Researcher: A tryptophan sits among the strand residues at this site on PemK, a growth inhibitor from Acetobacteraceae. I want to fit an 83-residue minibinder there.

The target sequence is PLPDPEPGLVISYEFLWSHEADDGQDRGNKIRPALILLVTTENHEKTVWVSPITHTEPNNEIDGVEIPERVRNFLGLDNKRQWIIVNEINSFRWPGIDVYPLVYSSGTYEYGTIPPKLFDIVKNAQSQNSINPIQRNEIR

The starting binder is SDEEIEELKKFLEELLKEIKDVESEEDFEKIFKKKLEKYKGFSEFLYNIKRLLKVFLKKSTKGKPIKIEFYNNGKLREITVKQ

Modelled complex:
């Protein structure tokens, strides 16, 4: 079943990068892990803001936070180096049409919650970046 | 503490009022910095999420209360902000 969203939760999500949106796409090219940064509720409807996780090292160190191997293992991510990209954000109403189950677990949509110390690092890196969230479509 | 939560709520409500008509990043930064200088609770947290606050607060629906869930010092916290 879908989880209740909370800050720090990593979900399986079809993230839309800014360059993909600039190219006219309304869907991301790939389902990937994404970190929930913030959850707000208005009129009993939840909105979540997420940043993507990628195997591609950011060009500038301030654009991303590397996920330590111990945390990758805890979350069930693969063994490759991975970064949370803090200057790319999608927002959407929960539950979103771009949230997908994990490949090997048909009832599970989340990897787990990152440690508080890592989340603090992410928040700090984010505060140093300009962001322009992409609000995702609710239907297709 | 309850006192710190109430101070945070007041800070966010005041910030919301002041940024509704603000378009430039520079003007937002001035307002945010000025208000933070007068505020003593949660200052590091607020500073770390300021850009998300800008986007979130400007998108909010006038007249509707907004609940915000966030982590601070390893604890999940929530507040409700009125417009």
């Amino acid at each position: 079943p879908l989880p209740d969203p909370e800050p720090g939760l990593v979900i399986s999500y079809e993230f839309l990068w800014s360059h993909e949106a600039d190219d006219g796409q309304d869907r991301g090219n790939k389902i990937r892990p994404a970190l929930i940064l913030l959850v707000t509720t208005e009129n009993h409807e939840k909105t979540v803001w997420v940043s993507p996780i990628t195997h591609t090292e950011p060009n500038n160190e301030i654009d991303g936070v590397e996920i330590p191997e111990r945390v990758r293992n805890f979350l069930g991510l693969d063994n490759k180096r991975q970064w949370i990209i803090v200057n790319e954000i999608n927002s959407f109403r929960w539950p979103g049409i771009d949230v997908y189950p994990l490949v090997y677990s048909s009832g599970t949509y989340e990897y787990g919650t990152i440690p508080p110390k890592l989340f603090d690092i992410v928040k700090n890196a984010q505060s140093q970046n300009s962001i322009n969230p992409i609000q995702r479509n609710e239907i297709r | 503490s309850d006192e710190e939560i109430e101070e945070l709520k007041k800070f966010l409500e005041e910030l919301l009022k002041e940024i509704k008509d603000v378009e430039s990043e520079e003007d937002f930064e001035k307002i945010f910095k000025k208000k933070l200088e007068k505020y003593k609770g949660f200052s590091e947290f607020l500073y770390n999420i300021k850009r998300l606050l800008k986007v979130f607060l400007k998108k909010s629906t006038k007249g509707k209360p907004i609940k915000i869930e966030f982590y601070n010092n390893g604890k999940l916290r929530e507040i409700t902000v009125k417009q």

Modeller: Every structure and outcome here is computed, with no assay behind it. The starting binder has no reliable predicted placement on the target. Each variant is built on the working design, the best so far, and compared with it.

Researcher: Is the binder variant L52Q with T61R worth synthesizing for tighter binding?

Modeller: No, it is predicted to bind worse. Helix 3 trades a hydrophobic leucine for a polar glutamine and a loop gains a charge, but neither version docks convincingly, so the comparison is uncertain.

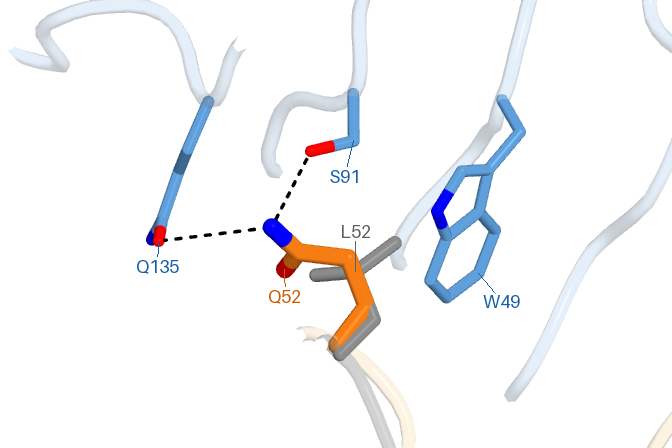
L52Q near target W49, S91 and Q135, with the old binder overlaid on the new pose (old side chain gray, new orange, target blue). Only one of the repeated predictions is pictured each time, with dashes for its possible hydrogen bonds; some don't hold up in repeat predictions, and the text doesn't count them.

Researcher: True or false: F45R with F70P weakens binding.

Modeller: True in the prediction, though the placement is again uncertain. Helix 3 and strand 1 each lose an aromatic ring, and proline, lacking a backbone NH, generally suits strands poorly.

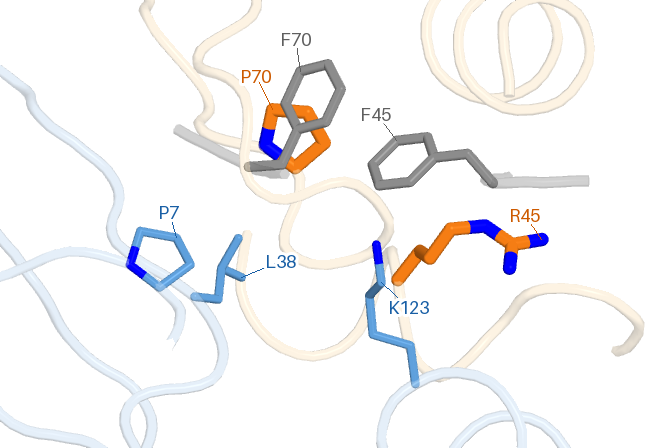
F70P and F45R with target P7, L38 and K123.

Researcher: Is binding impaired by I68M with E69Y?

Modeller: Yes, as modelled. These are neighbors on strand 1, but without a trustworthy pose I cannot blame either.

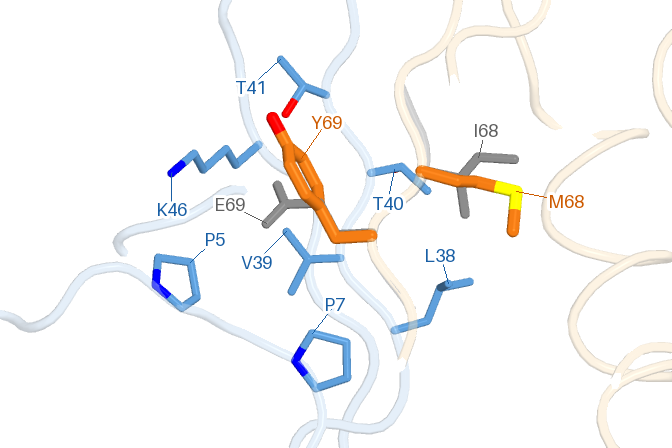
E69Y and I68M with target P7, L38, V39 and T40.

Researcher: What's the effect of I66T with F70L?

Modeller: Negative, by a tentative prediction. Strand 1 loses hydrophobic bulk, and there are no dependable contacts to interpret.

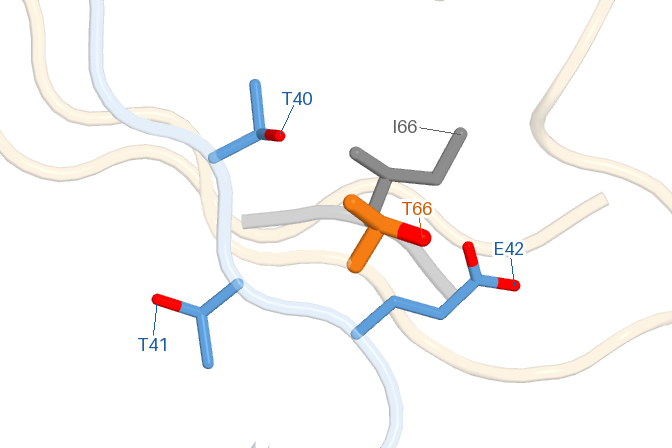
I66T with target T40, T41 and E42.

Researcher: Is F56L with I66D worth making?

Modeller: No, expect weaker binding. Helix 3 loses a ring and strand 1 gains an acid, though the pose remains unresolved. The starting binder is still the working design.

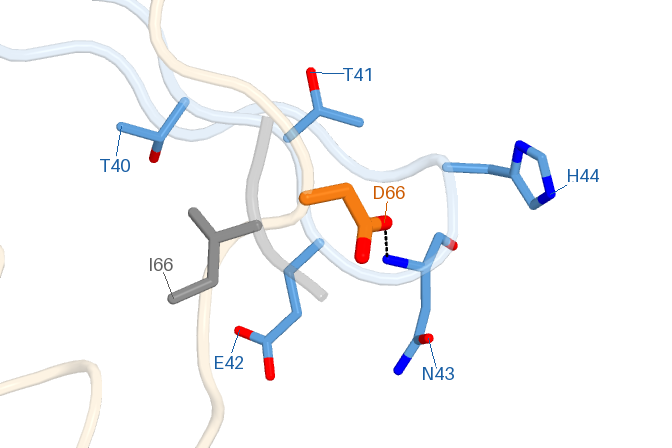
I66D with target T40, T41, E42 and N43.

Researcher: True or false: E69M makes a weaker binder.

Modeller: False, it is predicted to be stronger, and a credible pose appears. M69, on strand 1, lies against target E6, P7 and V39 and forms a backbone-to-backbone hydrogen bond with V39. Removing a negative charge near target E6 may help the strands pair. This becomes the working design.

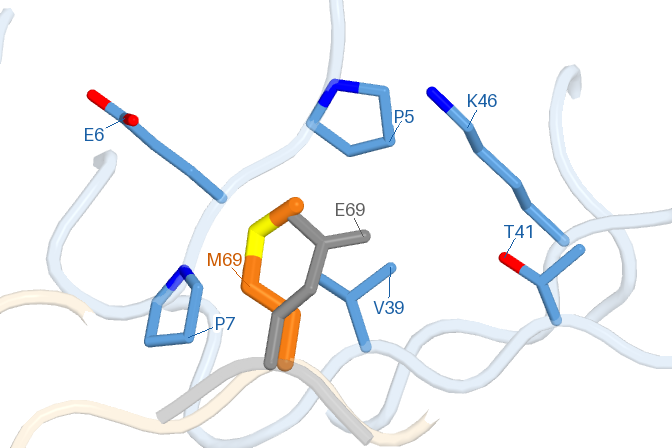
E69M with target E6, P7 and V39.

Researcher: Do I68L and N73R impair binding?

Modeller: Yes, the predicted binding suffers and the pose becomes unreliable. Binder I68 rested on target T40, while loop residue N73 only grazed target D120. Leucine favors strands less than isoleucine does, which may matter, but the mutations are not separated.

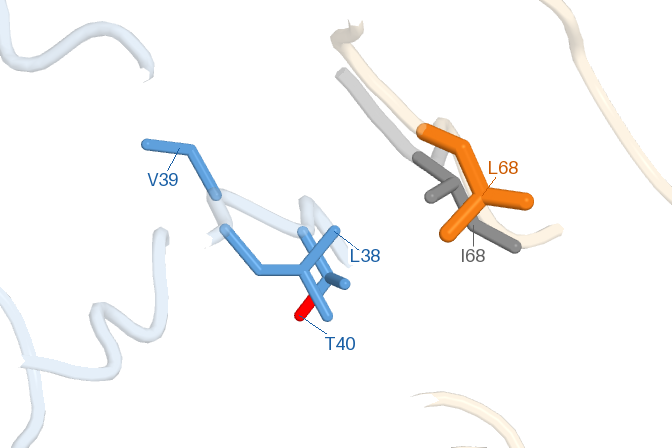
I68L with target L38, V39 and T40.

Researcher: And I66R?

Modeller: Neutral, as computed. On strand 1, isoleucine skimmed target T40, T41 and E42, whereas arginine leans on E42. Elsewhere, binder L52 gains packing while binder F56 leaves target W49, so the changes may cancel. The working design keeps I66.

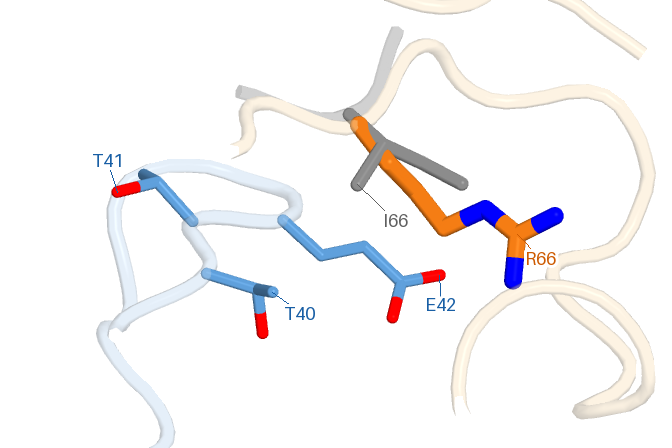
I66R with target T40, T41 and E42.

Researcher: Would P65V be worth synthesizing?

Modeller: No, it probably binds worse, and the model no longer places it reliably. This loop proline only brushed target T41, E42 and N43, so its role may be to stiffen the approach to strand 1.

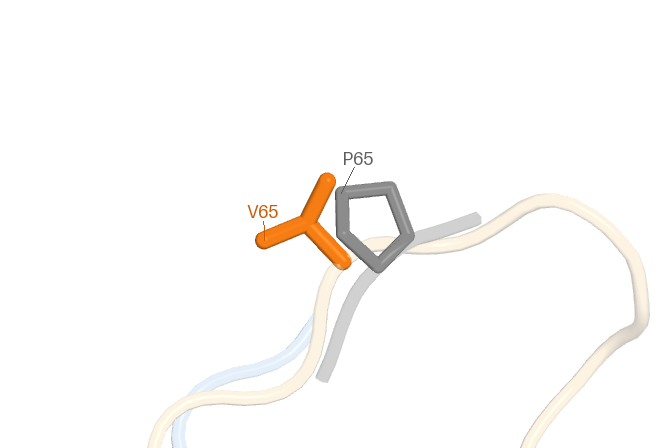
P65V, with no target residue close enough to draw.

Researcher: True or false: N48W with F56Y weakens binding.

Modeller: False, predicted binding is far stronger. Both sit on helix 3. N48 touched and hydrogen-bonded to target S127; tryptophan spreads across target L37, F119, K123 and Q126 and hydrogen-bonds to Q126. F56 lay against target L38, T40 and W49; tyrosine packs against T40, T47 and W49 and adds hydrogen bonds to T40 and E42.

Aromatics with a polar group plausibly suit these partly greasy, partly polar surfaces, though the credit cannot be divided. Both join the working design.

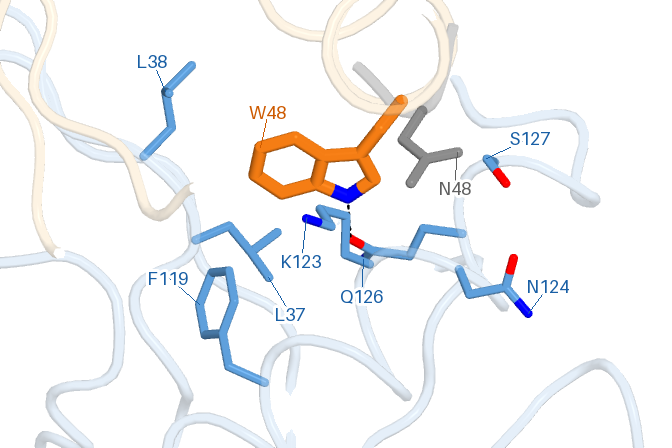
N48W with target L37, F119, K123 and Q126.

Researcher: Is binding impaired by L53Y with I66A?

Modeller: Yes, severely in the prediction, and the pose is no longer dependable. L53, on helix 3, nestled against target L38 and W49, where tyrosine may be too large. Alanine also removes most of the side chain that met target E42. Either could be responsible.

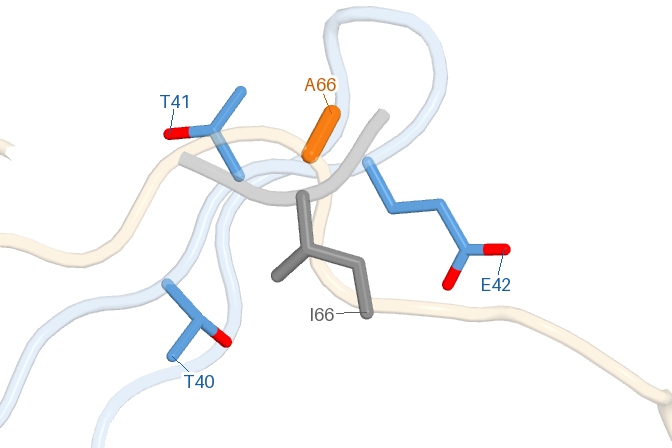
I66A with target T40, T41 and E42.

Researcher: What's the effect of M69E with Y71W?

Modeller: Positive, as modelled. On strand 1, Y71 touched target P7 and F119; tryptophan covers P116 and F119 and hydrogen-bonds to D120. The restored glutamate loses contact with target E6 but keeps P7 and the backbone bond to V39, so that pairing does not require methionine. The larger ring is a plausible, unisolated source of the gain. Both are carried forward.

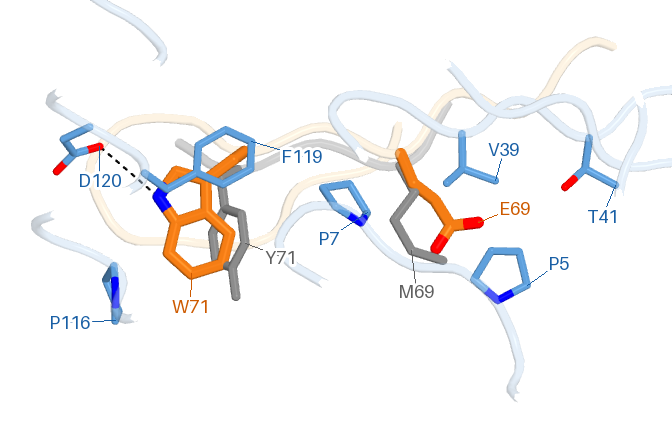
Y71W and M69E with target P7, V39, P116, F119 and D120.

Researcher: Is E44S with S60N worth making?

Modeller: No, it is expected to bind far worse. Position 44, on helix 3, loses its contact with target S127. Loop residue S60 hydrogen-bonded to target E42, which asparagine scarcely reaches. Binder L52 and L53 also leave target L38, suggesting that the helix shifts.

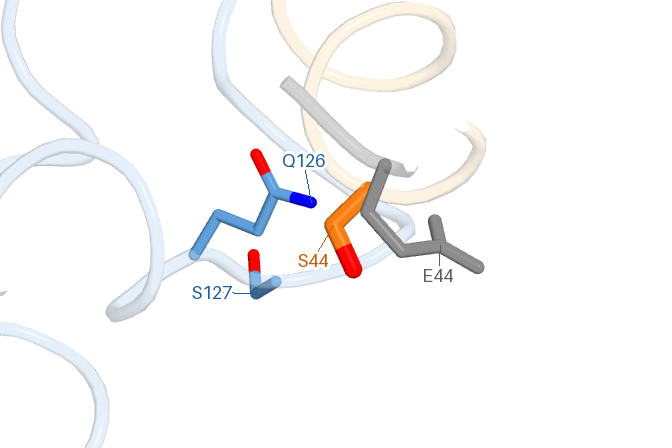
E44S with target Q126 and S127.

Researcher: True or false: F42A with E78T makes a weaker binder.

Modeller: False, the computed binding improves. Neither position, in a loop and strand 2 respectively, holds a lasting target contact before or after, so contacts do not explain it. Both enter the working design.

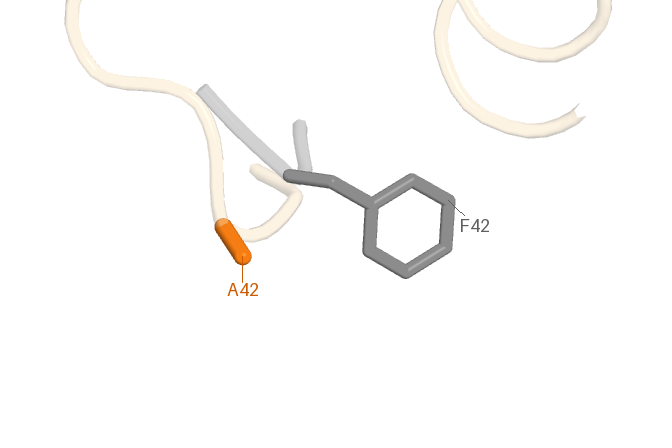
F42A, with no target residue near enough to show.

Researcher: Do D2E and K64I impair binding?

Modeller: Yes, in the prediction. Position 2, on helix 1, stays off the interface. Loop residue K64 touched target N43, and isoleucine also touches E42, but removes a positive charge near that acid. Binder W48 shifts too, losing target I89, I131 and its bond to the Q126 backbone while gaining other packing. The cause is unclear.

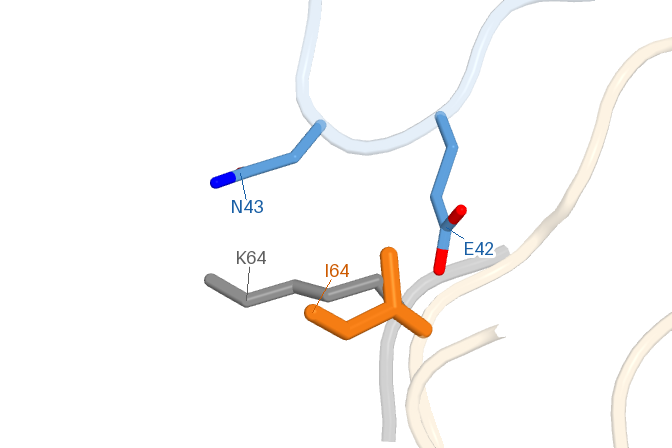
K64I with target E42 and N43.

Researcher: R51K?

Modeller: Neutral, by prediction. This helix 3 arginine lay against target I131, and lysine makes no persistent contact, so that packing seems to contribute little. The working design retains R51.

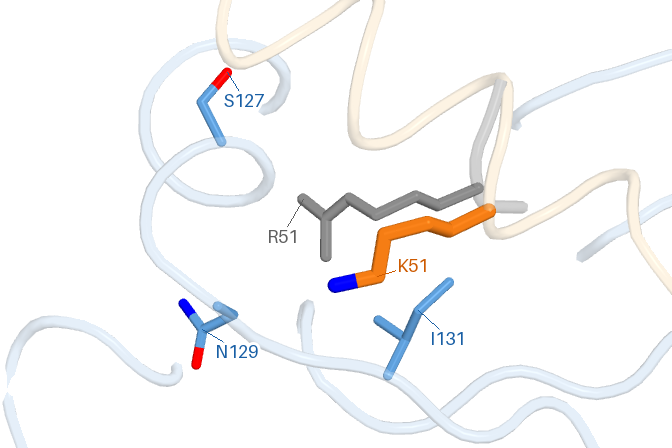
R51K with target S127, N129 and I131.

Researcher: Is K50F with N73D worth synthesizing?

Modeller: Yes, likely worth it, since predicted binding improves. Position 50, on helix 3, has no stable target contact either way, and loop position 73 loses its hydrogen bond to target K123. Meanwhile binder E44 gains hydrogen bonds to target S127 and Q128, and binder W48 trades target I89 for F119. The benefit may be indirect, through a resettled helix. Both mutations are kept.

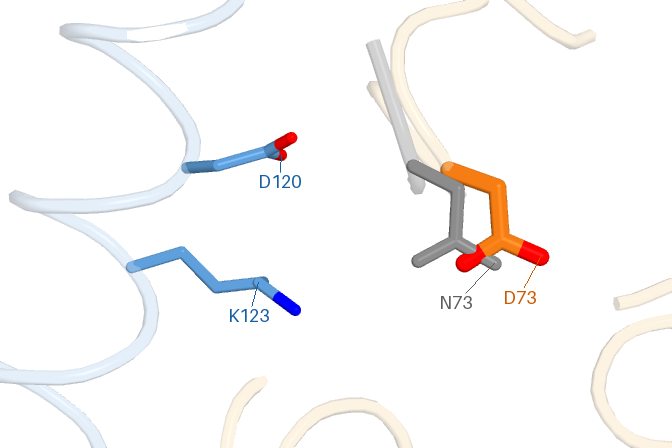
N73D with target D120 and K123.

Researcher: True or false: E44S alone weakens binding.

Modeller: False, its predicted binding barely shifts. Serine keeps the backbone hydrogen bond to target S127 and swaps the bond to Q128 for bonds to K123 and N124. That points to S60N in the earlier large loss, although the surrounding design has since changed. E44 stays.

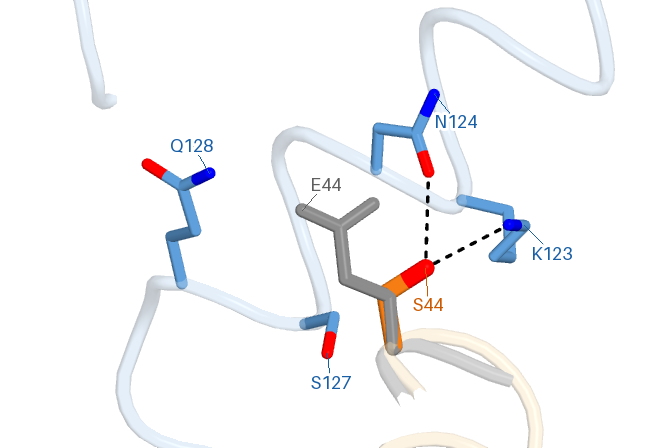
E44S with target K123, N124, S127 and Q128.

Researcher: Which design comes out best, and what does this target want?

Modeller: The best carries F42A, N48W, K50F, F56Y, Y71W, N73D and E78T. It has a confident modelled interface and is predicted to bind far better than the start.

Its sequence is SDEEIEELKKFLEELLKEIKDVESEEDFEKIFKKKLEKYKGASEFLYWIFRLLKVYLKKSTKGKPIKIEFWNDGKLRTITVKQ

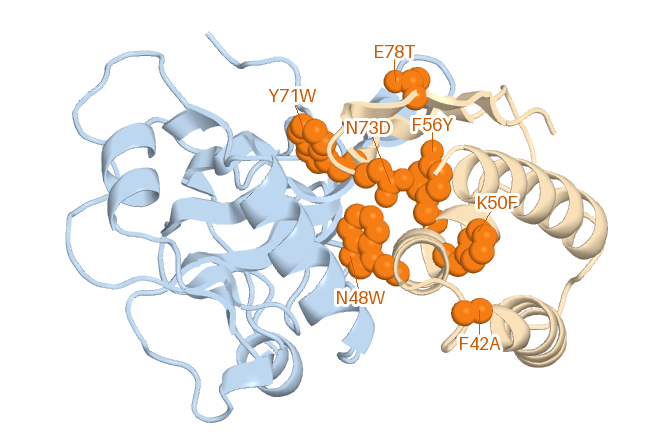
The final complex, with the target pale blue, the binder pale orange and side chains that differ from the start as orange spheres.

Modeller: The predictions favor a strand and a helix working together. Binder K67 and E69 pair through their backbones with target T41 and V39, while I66 and I68 rest on target T40. On helix 3, the aliphatic binder residues I49, L52 and L53 cover target L38, and both leucines meet target W49.

Around them, the predictions favor aromatics that also hydrogen-bond: binder W48 against target F119, K123 and Q126, binder Y56 against target T40, E42 and W49, and binder W71 against target P7, P116 and F119. Binder positions 44 and 51 tolerate the polar swaps tried.

They argue for keeping binder P65 and the small hydroxyl of S60 beside target E42. They also caution against a bulky ring at binder position 53 or trimming position 66, though the evidence for 53, 60 and 66 comes from paired mutations.